The starting design was a 123-residue nanobody against bacterial holo-[acyl-carrier-protein] synthase.

Nanobody sequence: QVKLEESGGGSVQAGGSLRLSCAASGHIYSIYLMGWFRQVPGKEREGVARILSNEGPTWYADSVRDRFTISQDNAKNTVYLQMNSLKLEDTAIYYCTLEQPGVPVPPLKVNVWGQGTQVTVSS

Target sequence: MRIIGLGTDIVEISRIKAVLEKFSGRFHDRVYTEMELMLGESKSGHIAYYAGRWAAKEAAAKALGCGIGENCAFTDIEILNDDNGRPILTFSGAAAKFAESLNVSEVKLSISHENHYAVATVIICGEDN

Here is the predicted structure of the unmutated complex.
Amino acid sequence: MRIIGLGTDIVEISRIKAVLEKFSGRFHDRVYTEMELMLGESKSGHIAYYAGRWAAKEAAAKALGCGIGENCAFTDIEILNDDNGRPILTFSGAAAKFAESLNVSEVKLSISHENHYAVATVIICGEDN
Amino acid sequence: QVKLEESGGGSVQAGGSLRLSCAASGHIYSIYLMGWFRQVPGKEREGVARILSNEGPTWYADSVRDRFTISQDNAKNTVYLQMNSLKLEDTAIYYCTLEQPGVPVPPLKVNVWGQGTQVTVSS
Repeated sequence: MRIIGLGTDIVEISRIKAVLEKFSGRFHDRVYTEMELMLGESKSGHIAYYAGRWAAKEAAAKALGCGIGENCAFTDIEILNDDNGRPILTFSGAAAKFAESLNVSEVKLSISHENHYAVATVIICGEDN
Repeated sequence: QVKLEESGGGSVQAGGSLRLSCAASGHIYSIYLMGWFRQVPGKEREGVARILSNEGPTWYADSVRDRFTISQDNAKNTVYLQMNSLKLEDTAIYYCTLEQPGVPVPPLKVNVWGQGTQVTVSS
């Protein structure tokens, strides 16, 4: 097993709140997957949830080495939870193809926040050839 | 492996009702998205209804909202689509779908489709 990349990102929670309040679902649909939006709908006080996912998607794109764009859209990266509440990151679409080309086998994700900021760190690992 | 077993399709007169069932088996996490797509020959598949596990939020296509109801039995990982006030345009092959996060290596999203069940609405 080898480390392919490491990414970190920090976002201001108040900025995410402002964007979510100002823009309708068109912005939301460009950043968050259907499952992320449906799960977020069921939670009150959920701005930190969305801010953490934003930071995680940015961190994941950095770790892959592609950045957010044609080859790694926000919606190609999905962060949900396992049975223990631990965040789980998966790839789809173009990002999945890119991750497969790098022999990605595992992703480690940590999200933390306080009142003002959310931060995420992603380590991407691959199988040795 | 996740497997989907669909049932409940068939023929019915316009205005009638049918209930589709889809049971998921295999390695299933506590959070997953299940639902139904349909396909009319010569057209693209379209979403009909979706439900997030654990009695979570639902979504319906505008064409079926108020007539179709999606529900689930969490104990059995089974979803139901109650189709009321059926119209001729509801005639299609209905496919059950399941999406869940891929926890196993590699970290790729899992998306599974059933074999499809025919629903035919006649006058």

All structures and binding effects described here were computed, not measured. Residues are numbered sequentially along each chain, without an antibody numbering scheme.

All three binding loops met the target. L33 in CDR1, with L52 and P57 in CDR2, covered a target helix bearing M35, M38 and L39, while CDR2's R50 formed a salt bridge to E34 on that helix. CDR1's S30 hydrogen-bonded to target D83. In CDR3, P101 lay against target L80, L108 rested on target A96 and E100, and P107 and K109 made backbone hydrogen bonds to the target strand at F91. K109 also paired with target E78.

As a result of I51V/V105P, predicted affinity rose sharply. Binder position 51 in CDR2 lost a faint contact with target M38, and position 105 in CDR3 loosened against target S105. The new contacts arose in CDR1: Y29 met target D82, and I31 met target L39 and L80. Proline may have stiffened CDR3 usefully, but neither mutation was tested alone. Both were carried forward.

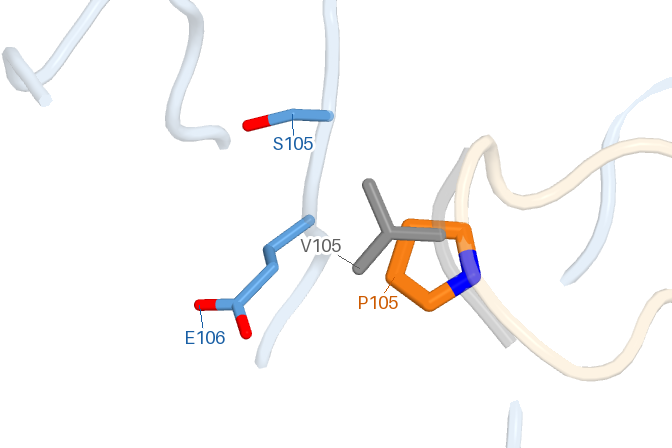
V105P near target S105 and E106, with the old side chain gray, the new one orange and target residues blue. Only one of the repeated predictions is pictured each time, with dashes for its possible hydrogen bonds; some don't hold up in repeat predictions, and the text doesn't count them.

P101L/G102D was evaluated next, and the verdict was a large predicted loss. In CDR3, P101 had nestled against target L80 and I88, and G102 had grazed target T90. The mutant could not be placed reliably and was discarded. Replacing both a rigid proline and a flexible glycine may have disrupted the loop's shape.

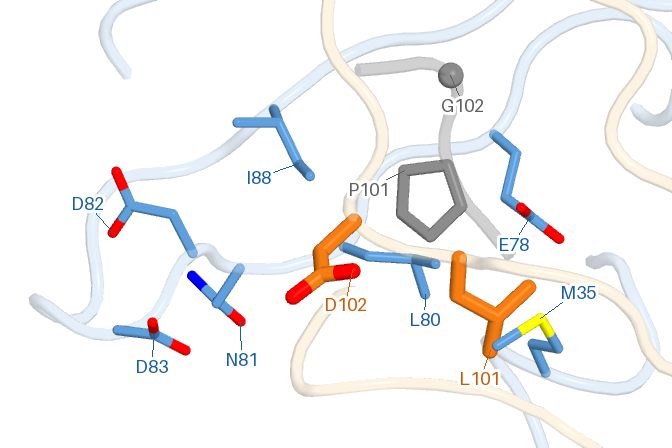
P101L/G102D with target M35, E78, L80, N81, D82, D83 and I88.

The model said P57A/P104H strengthened the interface. Alanine at CDR2 position 57 still lay against target M38, and CDR3 position 104 had no lasting target contact before or after. The contacts did not explain the gain, but this mutant became the best design so far.

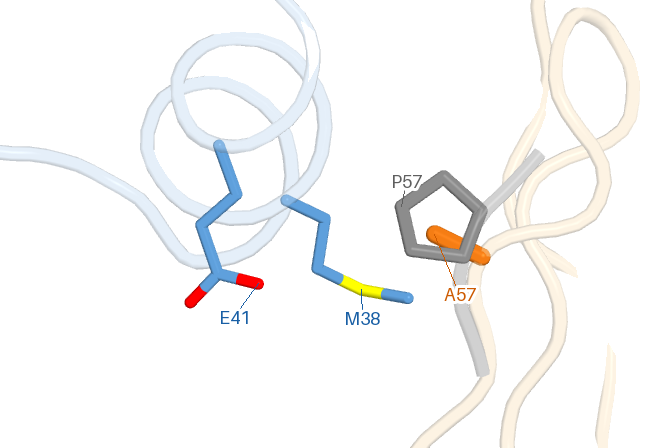
P57A beside target M38 and E41.

R50V/L108V made the nanobody bind worse in the prediction. Valine at binder position 50 gave up the salt bridge to target E34, and the shorter V108 kept target A96 but no longer reached E100. The nanobody shifted, bringing its F37 against target E34 and M35 and breaking its S30 hydrogen bond to target D83. Lost charge pairing and lost reach could both have contributed, and neither mutation was kept.

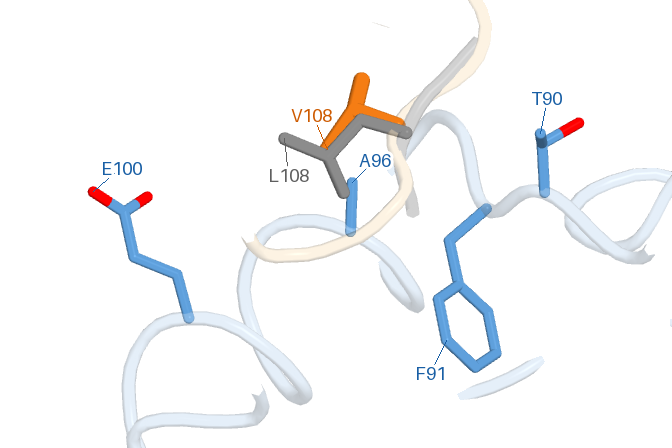
L108V with target T90, F91, A96 and E100.

With S30K/R50T, computed affinity fell steeply. Binder K30 touched target D83 without the hydrogen bond serine had made, and T50 offered target E34 a hydrogen bond in place of a salt bridge. Putting a positive charge near one acid apparently did not compensate for disturbing two established polar pairs. The mutant was dropped.

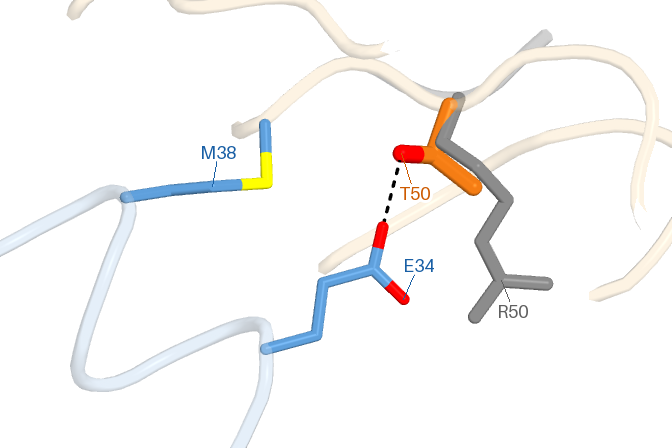
R50T beside target E34 and M38.

For I31L/P101R, the computed verdict was a heavy loss. Binder I31 had rested on target L39, and P101 on target L80 and I88. No dependable complex emerged, so the pair was set aside. A long, charged arginine plausibly suited that hydrophobic patch poorly, although this mutant could not separate the two changes.

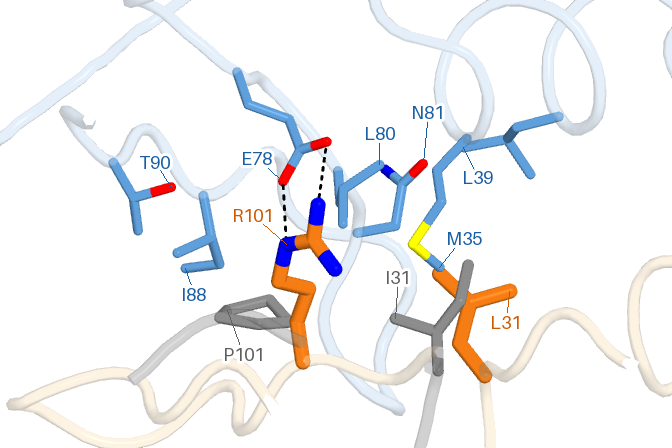
I31L/P101R with target M35, L39, E78, L80, N81, I88 and T90.

According to the model, L52Q/K109R greatly weakened the interface. Binder L52 had spanned target M35, M38 and L39, whereas the polar glutamine held only L39. Binder R109 preserved the salt bridge to target E78 and the backbone bond to F91, and added a hydrogen bond to target S92. Thinner hydrophobic cover on the helix therefore seemed the likelier cause. Both mutations were left behind.

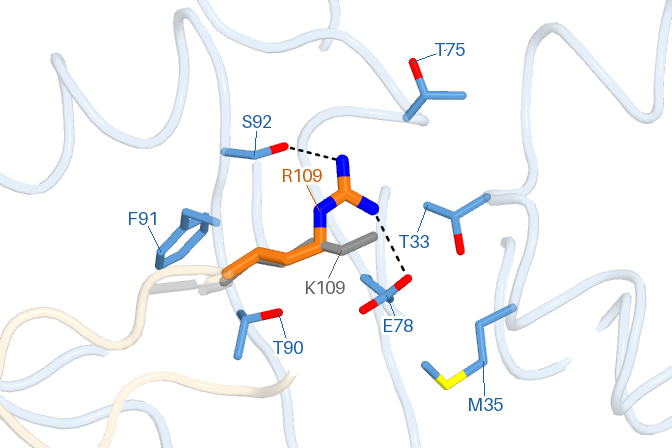
K109R with target T33, M35, T75, E78, T90, F91 and S92.

L33F/G102E was predicted to make the nanobody bind far worse. Binder L33 had fitted against target E34, M35 and M38, and the mutant found no convincing binding position. The aromatic ring may have been too bulky there, or glutamate may have strained CDR3 where glycine had skimmed target T90. Neither was retained.

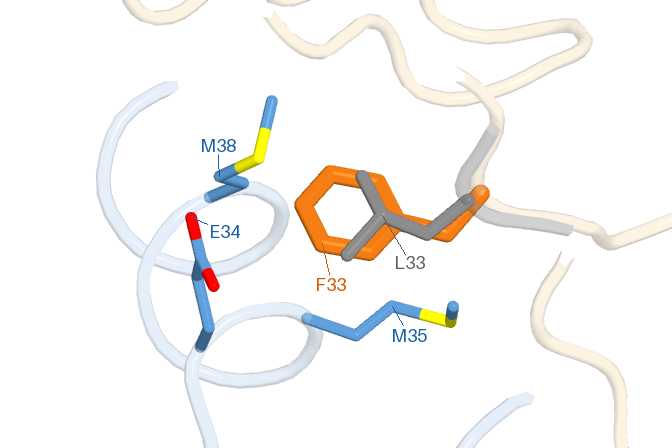
L33F beside target E34, M35 and M38.

Following R50P/E99M, expected affinity dropped sharply. Methionine removed the binder's negative charge at CDR3 position 99, close to target E34, which might look helpful. However, proline removed the arginine that paired with that same acid, and may also have distorted the backbone. The mutant's placement was too uncertain to interpret, and it was rejected.

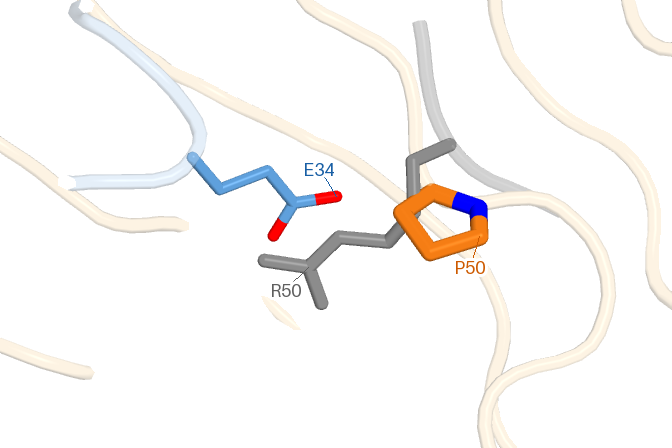
R50P beside target E34.

The verdict on E55T/K109N was a predicted loss. In CDR2, E55 had touched target L39 and hydrogen-bonded to target S42, while threonine only brushed them. Binder N109 kept the backbone bond to target F91 but reduced the salt bridge with E78 to a neutral hydrogen bond. Both shorter side chains seemed to offer less, so the best design so far stood.

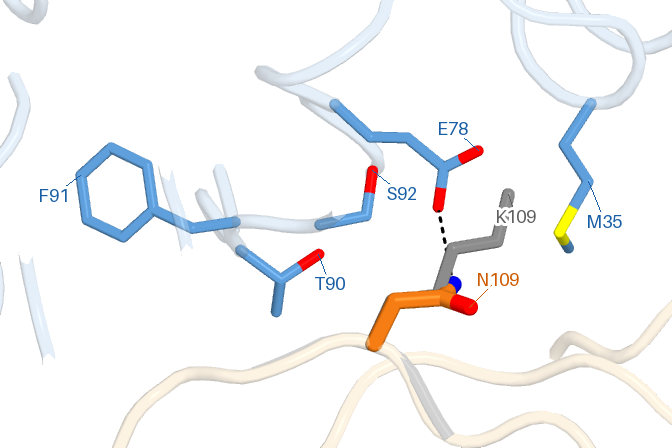
K109N with target M35, E78, T90, F91 and S92.

The model indicated that A57W/W59V left the interface about as strong as before. In CDR2, W57 lay on target E41 and S42 instead of M38, and position 59 remained in only glancing contact. This edge appeared to tolerate a redistribution of bulk without rewarding it, and the mutations were not adopted.

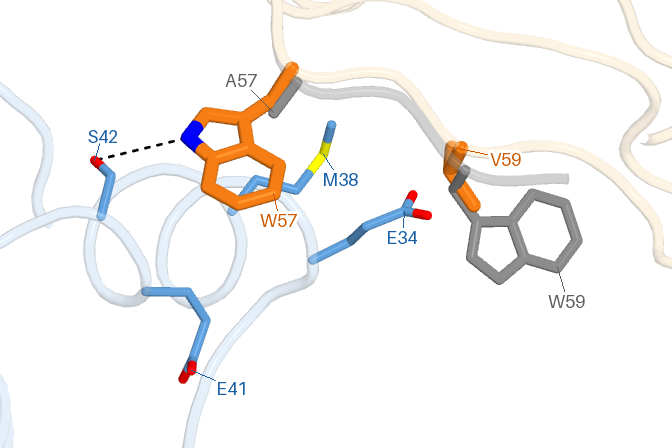
A57W/W59V with target E34, M38, E41 and S42.

L52I/E99Y made the nanobody a much poorer predicted binder. With no trustworthy complex, the reason remained open. Isoleucine branches closer to the backbone than leucine and may have fitted target M35, M38 and L39 badly, or tyrosine may have crowded the space near target E34. For a second time, a mutant lacking the binder's E99 charge was discarded.

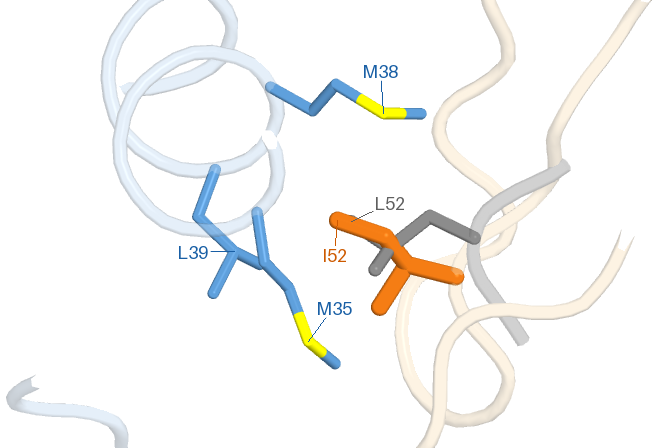
L52I beside target M35, M38 and L39.

As a result of I31L/N54S, modelled affinity increased. In CDR1, I31 had contacted target L39, but leucine also reached M35 and L80, linking the target's helix and strand through hydrophobic packing. CDR2 position 54 made no persistent contact in either form. Leucine was thus the likelier contributor, and its presence here pointed to P101R as the trouble in I31L/P101R. This mutant became the best design so far.

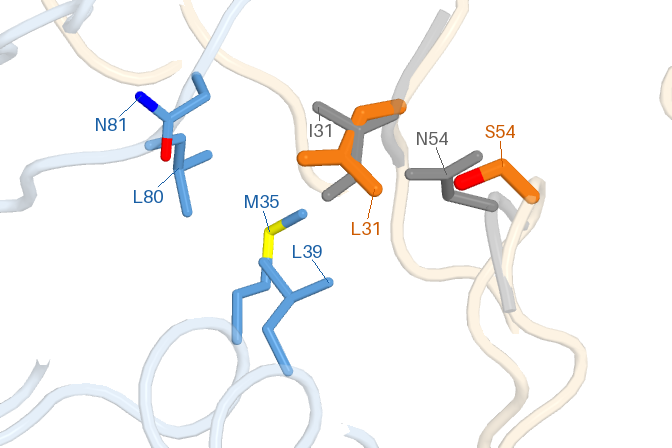
I31L/N54S with target M35, L39, L80 and N81.

S30R/A57W was assessed and came out as a predicted loss. Binder R30 formed a salt bridge with target D83 and hydrogen bonds to the backbone of target N81 and D82, while W57 leaned on target S42. These apparently favorable contacts did not explain the result, though immobilizing and desolvating an arginine can be costly. The pair was not kept.

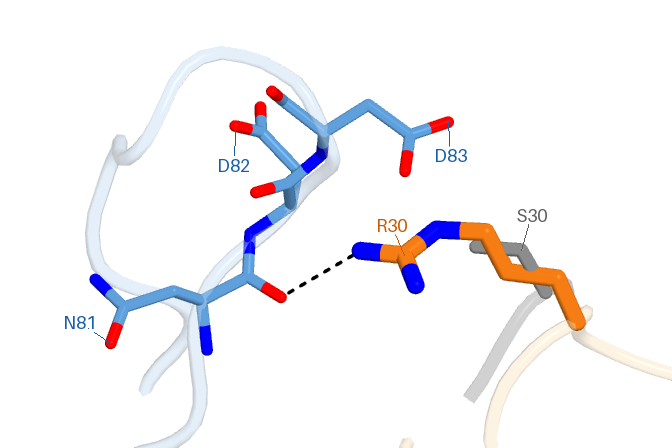
S30R beside target N81, D82 and D83.

In the model, Y29E/S30G weakened the interface. Binder Y29 had lain against target D82 and I88, and S30 had hydrogen-bonded to target D83. Neither replacement held a stable contact. Glycine lacks the hydroxyl, and glutamate was probably unwelcome beside an acidic loop, so CDR1 stayed as it was.

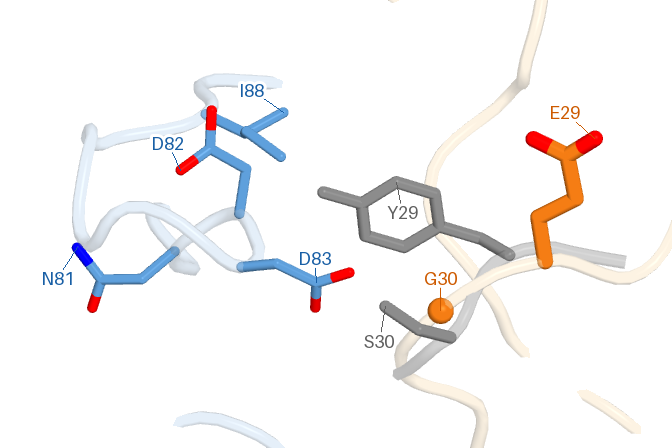
Y29E/S30G with target N81, D82, D83 and I88.

L33V/L108G left the nanobody with far worse computed binding. Both mutations trimmed leucines, one facing target E34, M35 and M38 and the other facing target A96 and E100. The mutant had no well-defined position on the target, plausibly because two separate patches lost packing at once, and it was dropped.

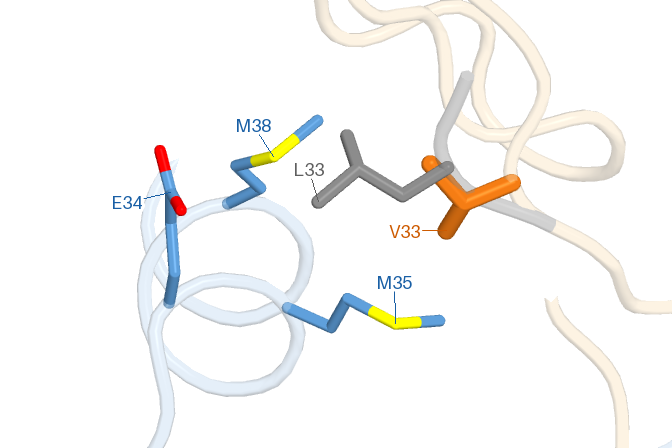
L33V beside target E34, M35 and M38.

The best design overall carried I31L/I51V/N54S/P57A/P104H/V105P and was predicted to bind far better than the start, in a confidently modelled complex.

Final sequence: QVKLEESGGGSVQAGGSLRLSCAASGHIYSLYLMGWFRQVPGKEREGVARVLSSEGATWYADSVRDRFTISQDNAKNTVYLQMNSLKLEDTAIYYCTLEQPGVHPPPLKVNVWGQGTQVTVSS

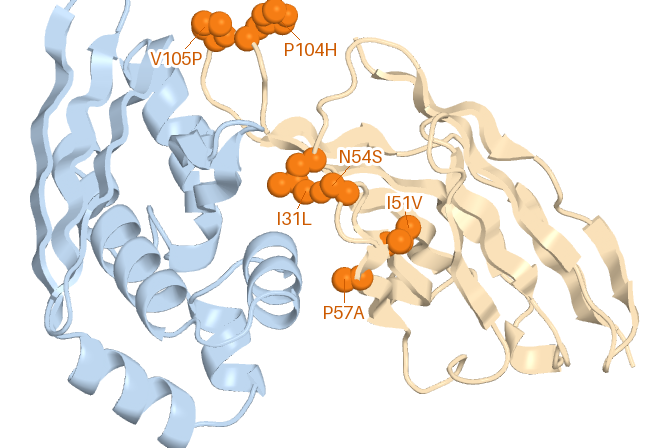
The whole final complex, with the target pale blue, the binder pale orange and side chains that differ from the start as orange spheres.

The predictions favored a binder that covers the target's M35, M38, L39 and L80 with hydrophobic side chains of moderate size: leucines at binder positions 31, 33 and 52, and proline at 101. Around that patch, they favored long positive side chains, R50 and K109, for target E34 and E78, along with an aromatic Y29 and a small hydrogen-bonding S30 for the target loop at D82 and D83. In the preferred CDR3, P107 and K109 kept their backbone bonds to target F91, P105 lay on target S105, and L108 reached target A96 and E100.

The changes to avoid, by these predictions, were resizing the binder's leucines at 33 and 108, making 52 polar or differently branched, removing the salt bridges at 50 and 109, and putting charges at 29, 30, 101 or 102. Because mutations came in pairs, each of these cautions is an inference. The computed gains came from conservative or peripheral changes that left the central contacts in place.